# Nanobody design against a Caudoviricetes sigma-70 region 4 protein

The target is an RNA polymerase sigma-70 region 4 domain-containing protein from unclassified Caudoviricetes, possibly one domain of it.

Target sequence: MTSQEKKQYLSQYLYICDEIEDLLHDLEEWYTIAGKVTASYSGTPGGGSSDKLNSVVAKILEIKDSCAERLERMEGLKHSIEQAVASVDEIELKRILRRRYIRGWNFQQIADSLNYSYRQVTRLHGIALRKVDENLLI

Starting nanobody, numbered sequentially along the chain: EVQLVESGGGLVQAGGSLGLSCSASGLTSRILAMGWYRQAPGKQREFVARIYVIGVTYYADTVKGRFTISRDNAKNTVYLQMNSLKPEDTAVYYCSSETLSNEEYWGQGTLVTVSS

Structure prediction before any mutation:
């Protein structure tokens, strides 16, 4: 694998975390909608209210199913990425990879935390990617 | 400040059962998951169980079918019901919390001893 291909693989965990966050936000909004529909339904019976409630429930279940799928993928990716980071022997390179691909810090945050320059972090990051065992990225 | 407090540890005979609980307090908004890890003497800390905010659960293979994780949706409290305990389950059990920002918080641990 090229370093760019390794970078893209390692970034999948953070991408899935972002997707899960968006899904949880959507779910919260739909629970609010469901609460409003339920209050309206109990006060004014009618076929339209029943259809709306069924539609809202169906949407909530759809979002929960999507979230569960991504959580399963996230668990697998986290495990794979943690093993790949552990394969790099040099402690400083491990620290950069973990902060970047597990904690989700940008290079400036990593630089500040390690008391390195931005350029030093990007250079060490490039070295770290070359040392990642690609056989652990499956 | 987030604080995780475990309780329920103790001494139990092999084949017995024990329930652990963990309460989170402080800035606990945006919790993604809560879970349990354990560390036996001379060993590395290992994953036991995790429950996500939507109710999805994961278990280590070594505890599947014997341990059950659950949460109280209203209280940021997680429970671990441990049944059919074995001497190899003896460890310090740590509560953990993971946020959507991939921040991890840990409790101080509670000792579980399973005698043969």
């Amino acid at each position: 694998m090229t370093s760019q291909e390794k970078k893209q693989y390692l970034s999948q965990y953070l991408y899935i975390c972002d997707e899960i966050e968006d899904l949880l936000h959507d779910l919260e909004e739909w629970y609010t909608i469901a609460g409003k529909v339920t209050a309206s339904y109990s006060g004014t019976p009618g076929g339209g209210s029943s259809d709306k409630l069924n539609s809202v429930v169906a949407k909530i279940l759809e979002i929960k199913d999507s979230c569960a799928e991504r959580l399963e993928r996230m668990e697998g990716l986290k495990h794979s990425i943690e093993q790949a980071v552990a394969s790099v022997d040099e402690i400083e390179l491990k620290r950069i990879l973990r902060r970047r691909y597990i904690r989700g810090w940008n290079f400036q945050q990593i630089a500040d935390s390690l008391n390195y320059s931005y350029r030093q972090v990007t250079r060490l990051h490039g070295i770290a990617l070359r040392k990642v065992d690609e056989n652990l990225l499956i | 400040e987030v604080q995780l407090v475990e309780s329920g540890g103790g001494l139990v005979q092999a084949g017995g059962s024990l329930g652990l609980s963990c309460s989170a307090s402080g800035l606990t908004s945006r919790i993604l998951a809560m879970g349990w890890y354990r560390q036996a003497p001379g060993k590395q800390r290992e994953f036991v169980a995790r429950i996500y905010v939507i109710g999805v659960t994961y278990y280590a293979d070594t505890v599947k079918g014997r341990f059950t994780i659950s949460r109280d949706n209203a209280k940021n409290t997680v429970y671990l019901q441990m049944n059919s305990l074995k001497p190899e389950d003896t460890a310090v059990y740590y509560c953990s919390s993971e946020t959507l920002s991939n921040e991890e918080y840990w409790g101080q641990g509670t000792l579980v001893t399973v005698s043969s």

All structures and binding effects described here are inferred by computation, not observed in experiments.

## 1. Asn102→Leu

The first candidate changes the binder's Asn102, a CDR3 residue that hydrogen-bonds to target Tyr13. The predicted effect is positive, and this becomes the best design so far. Leucine gives up the hydrogen bond and lies against target Cys17 and Arg103. Nonpolar contact with the cysteine and the arginine's carbon chain probably outweighs the lost bond.

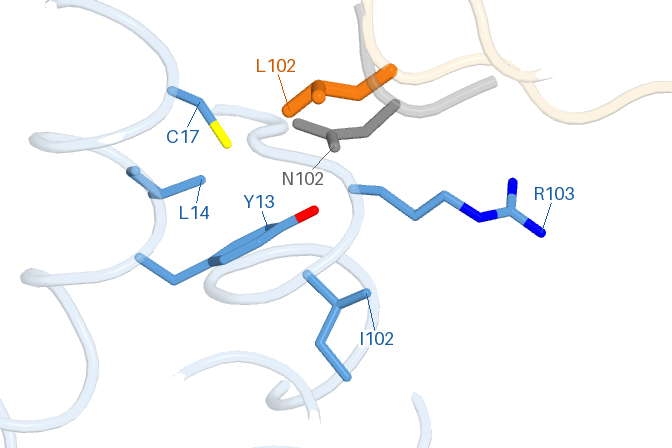
Asn102→Leu near target Tyr13, Cys17 and Arg103, with the old side chain gray, the new one orange and target residues blue. Here and below, any dashes link polar atoms that lie close in one sampled model; the text goes by what most predictions agree on, which may be fewer bonds.

## 2. Leu100→Met

Also in CDR3, the binder's Leu100 rests on target Glu21 and Leu24. With methionine, predicted binding is essentially unchanged, so leucine stays. Met100 keeps Glu21 and trades Leu24 for Ile20, apparently an even exchange of hydrophobic partners.

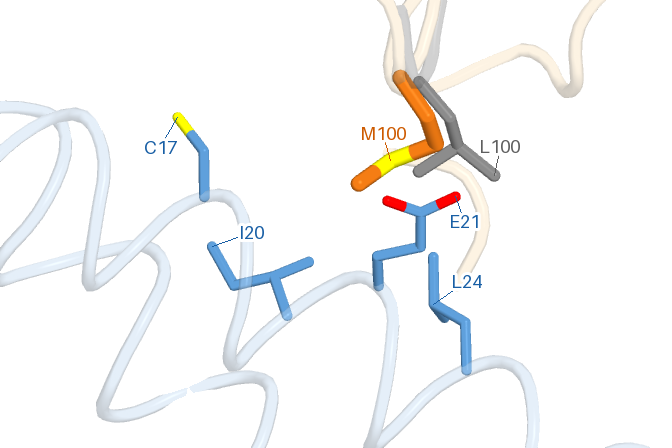
Leu100→Met beside target Ile20, Glu21 and Leu24.

## 3. Leu32→Lys

In the best design so far, Leu32 of CDR1 only grazes target Ile20 and Leu24. The predicted effect of lysine is neutral, and it is not kept. Lys32 brushes target Tyr13, Cys17 and Met74, while the binder's Leu100 loses contact with Leu24. Neither residue at position 32 engages firmly, which may explain why a charge is tolerated.

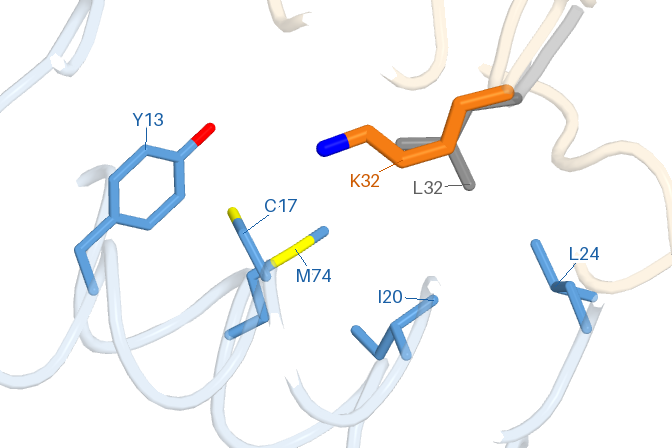
Leu32→Lys among target Tyr13, Cys17, Ile20, Leu24 and Met74.

## 4. Leu100→Thr

This candidate puts a small polar residue where the binder's Leu100 meets target Glu21 and Leu24. It is expected to bind about as well, and leucine is retained. Threonine touches and hydrogen-bonds to Glu21, while the binder's Arg30 picks up contact with Leu24. These gains may offset the smaller hydrophobic surface.

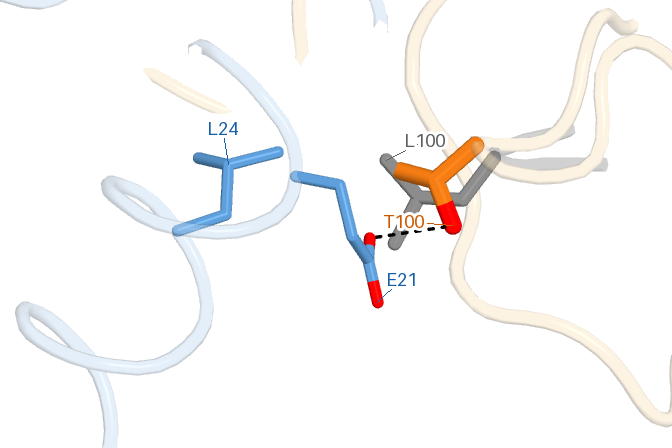
Leu100→Thr with target Glu21 and Leu24.

## 5. Arg30→Leu

Arg30 in CDR1 forms a salt bridge with target Glu28. The leucine variant is expected to be a weaker binder and is set aside. Leu30 finds no stable partner on the target, so the charge pair appears to be lost with nothing in return.

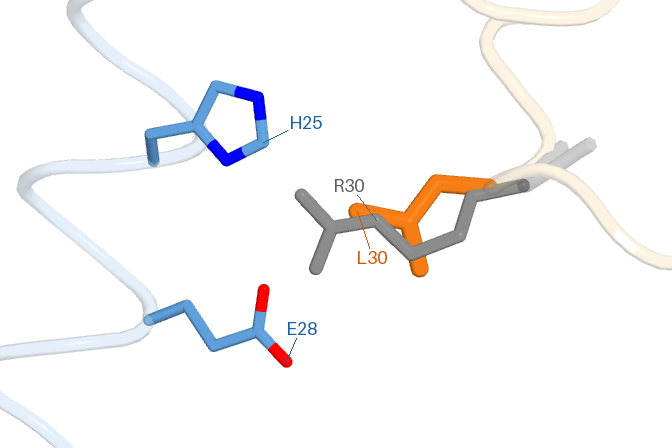
Arg30→Leu near target His25 and Glu28.

## 6. Tyr58→Ile

The binder's Tyr58, in CDR2, lies against target Glu75. Isoleucine is predicted to diminish binding sharply and is dropped. The complex can no longer be modelled reliably, leaving no new contacts to examine. A branched side chain may be a poor substitute for a flat ring on this helix surface.

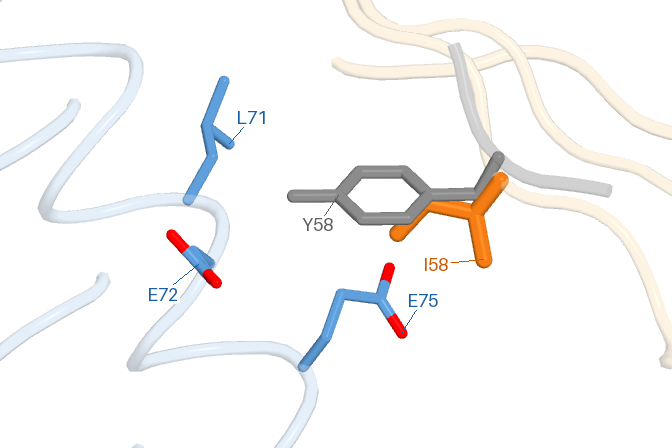
Tyr58→Ile beside target Leu71, Glu72 and Glu75.

## 7. Val53→Gly

Val53 of CDR2 makes hydrophobic contact with target Leu24. The predicted effect of glycine is strongly negative, so valine remains. No dependable binding arrangement emerges. Glycine removes the side chain that covers Leu24 and may also loosen the loop, and either could account for the loss.

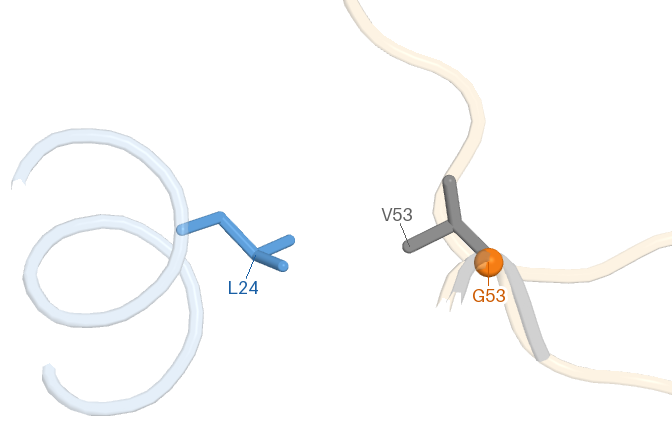
Val53→Gly next to target Leu24.

## 8. Tyr52→Arg

Tyr52 in CDR2 sits against target Leu71, Met74 and Glu75, and hydrogen-bonds to Glu75. With arginine, the design is expected to be a much weaker binder and is discarded. Its placement on the target is uncertain. Although arginine could in principle pair with Glu75, it probably covers the nonpolar Leu71 and Met74 less well than tyrosine does.

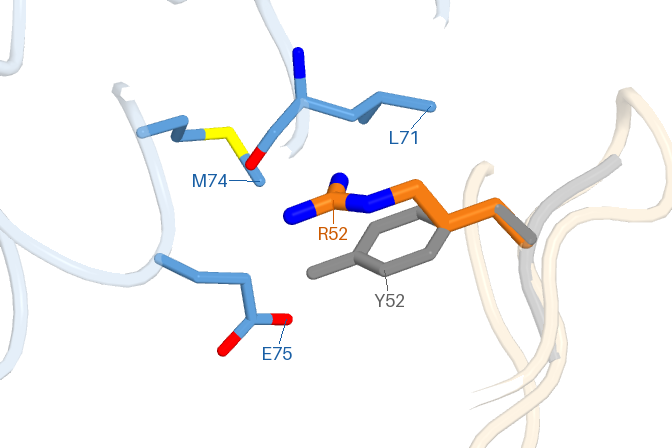
Tyr52→Arg laid onto the earlier design's pose, with target Leu71, Met74 and Glu75.

## 9. Tyr52→Lys

Lysine now replaces the same binder tyrosine, with its contacts to target Leu71 and Met74 and its hydrogen bond to Glu75. This replacement is predicted to diminish binding greatly and is not adopted. Again there is no trustworthy model of the complex. A slender, charged chain seems ill suited to a largely hydrophobic patch, even with an acid nearby.

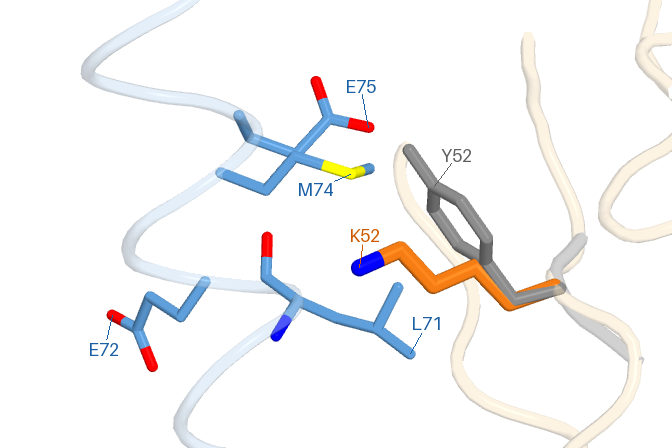
Tyr52→Lys laid onto the earlier design's pose, with target Leu71, Glu72, Met74 and Glu75.

## 10. Tyr52→His

Here histidine replaces the binder's Tyr52, whose ring spans target Leu71, Met74 and Glu75. The predicted effect is strongly negative, and tyrosine stays. The candidate has no well-defined position on the target. Aromatic character alone appears insufficient, perhaps because histidine's ring is too small and polar.

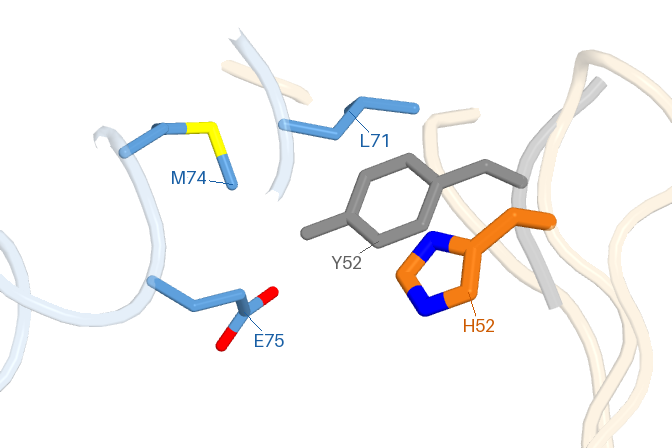
Tyr52→His near target Leu71, Met74 and Glu75.

## 11. Tyr58→His

This candidate places histidine where the binder's Tyr58 leans on target Glu75. Predicted binding holds about level, so the best design so far stands. His58 contacts and hydrogen-bonds to both Glu72 and Glu75 of the target. It preserves the flat ring that isoleucine lacks, but its hydrogen bonds may only repay the cost of displacing water from polar groups.

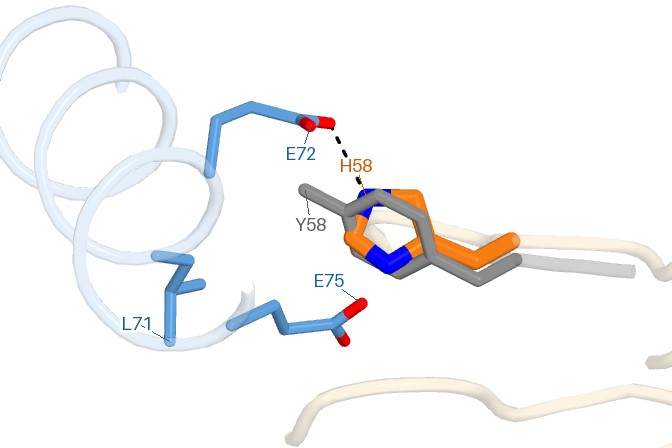
Tyr58→His with target Leu71, Glu72 and Glu75.

## 12. Tyr52→Ala

Alanine removes the ring with which the binder's Tyr52 touches target Leu71 and Met74 and bonds to Glu75. The result is expected to be a weaker binder and is not carried forward. The nanobody docks differently, with Ala52 against target Leu24, suggesting that the large ring helps set its orientation. That alternative fit may be why alanine costs less than arginine, lysine or histidine.

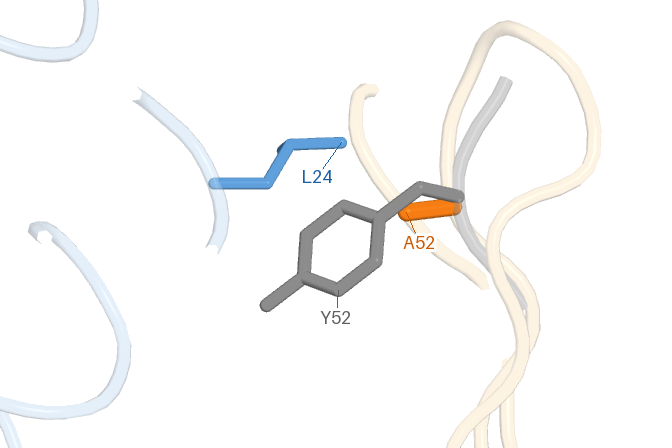
Tyr52→Ala near target Leu24, with the old binder laid onto the new pose.

## 13. Ile54→Val

Ile54 of CDR2 nestles against target Cys67, Ala68 and Leu71. Shortening it to valine is predicted to diminish binding severely, so isoleucine is kept. No reliable complex is obtained. Isoleucine's reach may be needed to fill this spot, though the contacts do not fully explain so large a loss from one carbon.

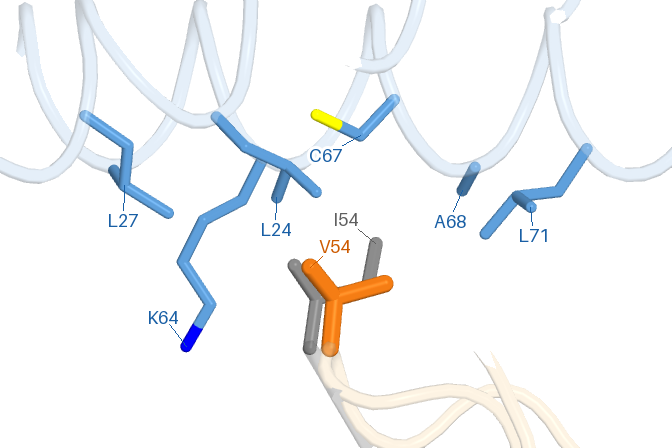
Ile54→Val amid target Leu24, Leu27, Cys67, Ala68 and Leu71.

## 14. Ile54→Tyr

Tyrosine brings a larger side chain to the place where the binder's Ile54 meets target Cys67, Ala68 and Leu71. The predicted effect is heavily negative, and the replacement is rejected. The binding geometry is again unresolved. Together with valine, this suggests a snug site that tolerates little change in size or shape.

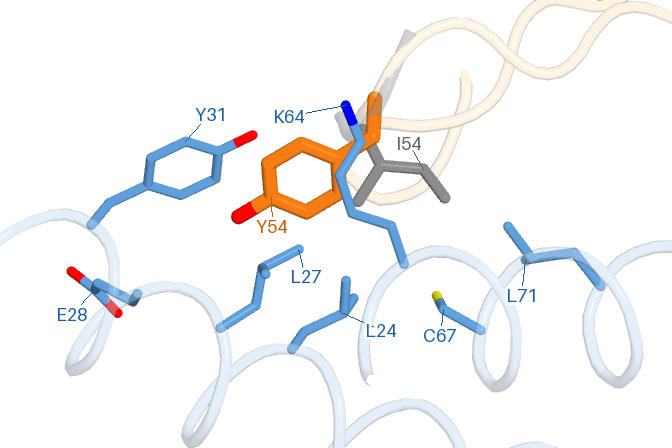
Ile54→Tyr amid target Leu24, Leu27, Tyr31, Cys67 and Leu71.

## 15. Tyr58→Phe

This replacement removes only the hydroxyl from the binder's Tyr58, which rests on target Glu75. It is predicted to boost binding and joins Leu102 in the best design so far. Phe58 lies across target Leu71, Glu72 and Glu75. Elsewhere, the binder's Glu104 gains a salt bridge with target Arg98, and its Tyr52 no longer presses against Glu75, though their hydrogen bond remains. A flat ring without polar groups may settle more easily onto the leucine and the glutamates' carbon chains.

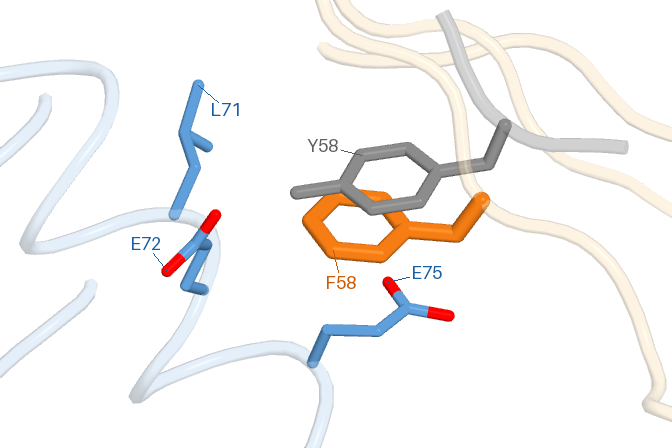
Tyr58→Phe beside target Leu71, Glu72 and Glu75.

## 16. Tyr52→Trp

The binder's Tyr52 now contacts target Leu71 and Met74 and hydrogen-bonds to Glu75. With tryptophan, the candidate is expected to be a much stronger binder, and the replacement is kept. Trp52 preserves these interactions and restores close packing against Glu75. The binder's Arg30 also gains contact with target Leu24, and its Glu98 with target Tyr13. The double ring likely offers more nonpolar surface while still donating a hydrogen bond, a combination the other replacements here lack.

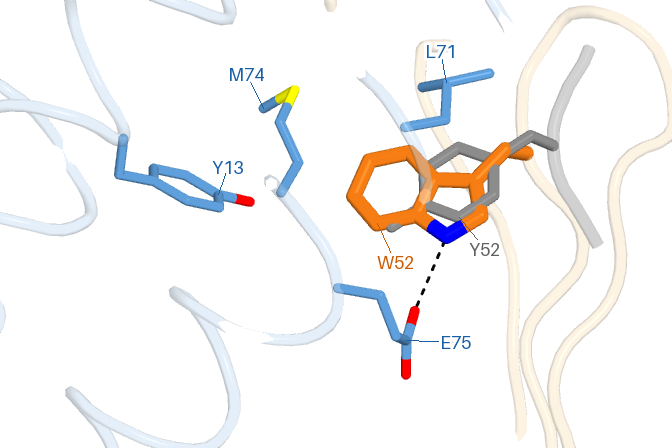
Tyr52→Trp with target Tyr13, Leu71, Met74 and Glu75.

## The final design

The best design overall carries Tyr52→Trp + Tyr58→Phe + Asn102→Leu. It is expected to be a far stronger binder than the starting nanobody, and its interface is modelled with confidence.

Final sequence: EVQLVESGGGLVQAGGSLGLSCSASGLTSRILAMGWYRQAPGKQREFVARIWVIGVTFYADTVKGRFTISRDNAKNTVYLQMNSLKPEDTAVYYCSSETLSLEEYWGQGTLVTVSS

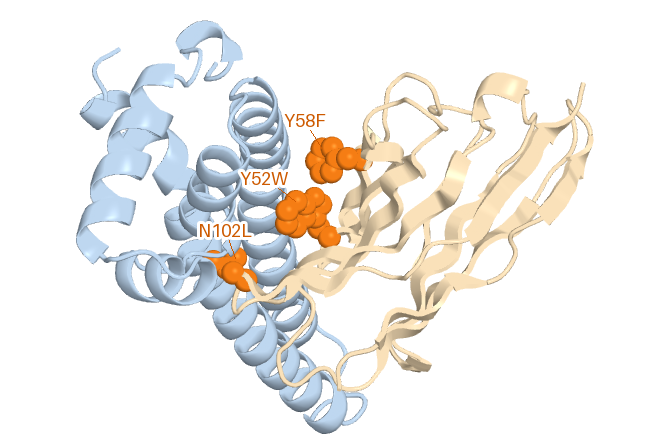
The whole final complex, with the target pale blue, the binder pale orange and the side chains that differ from the start as orange spheres.

## What the predictions favor

The predictions favor a hydrophobic CDR2 fitted closely to the target's helices. Binder position 52 does best with tryptophan, covering target Leu71 and Met74 and bonding to Glu75. Position 58 prefers a flat ring, phenylalanine above all, over target Glu72 and Glu75. Val53 and Ile54 supply aliphatic contacts with target Leu24, Cys67 and Leu71. In CDR3, position 102 favors leucine against target Cys17 and Arg103, whereas positions 32 and 100 tolerate the alternatives tried without predicted gain.

Charge pairs accompany this core. The binder's Arg30 pairs with target Glu28, and removing it lowers predicted binding. Other final contacts are untested by replacement: binder Arg50 pairs with target Glu75, Glu98 with Lys78, Glu103 with Arg103, and Glu104 with Lys78 and Arg98. In the framework, Tyr37 hydrogen-bonds to target Glu82 and Phe47 touches target His79.

On the binder, the predictions argue against small or positively charged residues and histidine at 52, glycine at 53, shrinking or enlarging Ile54, isoleucine at 58, and giving up the charge at 30.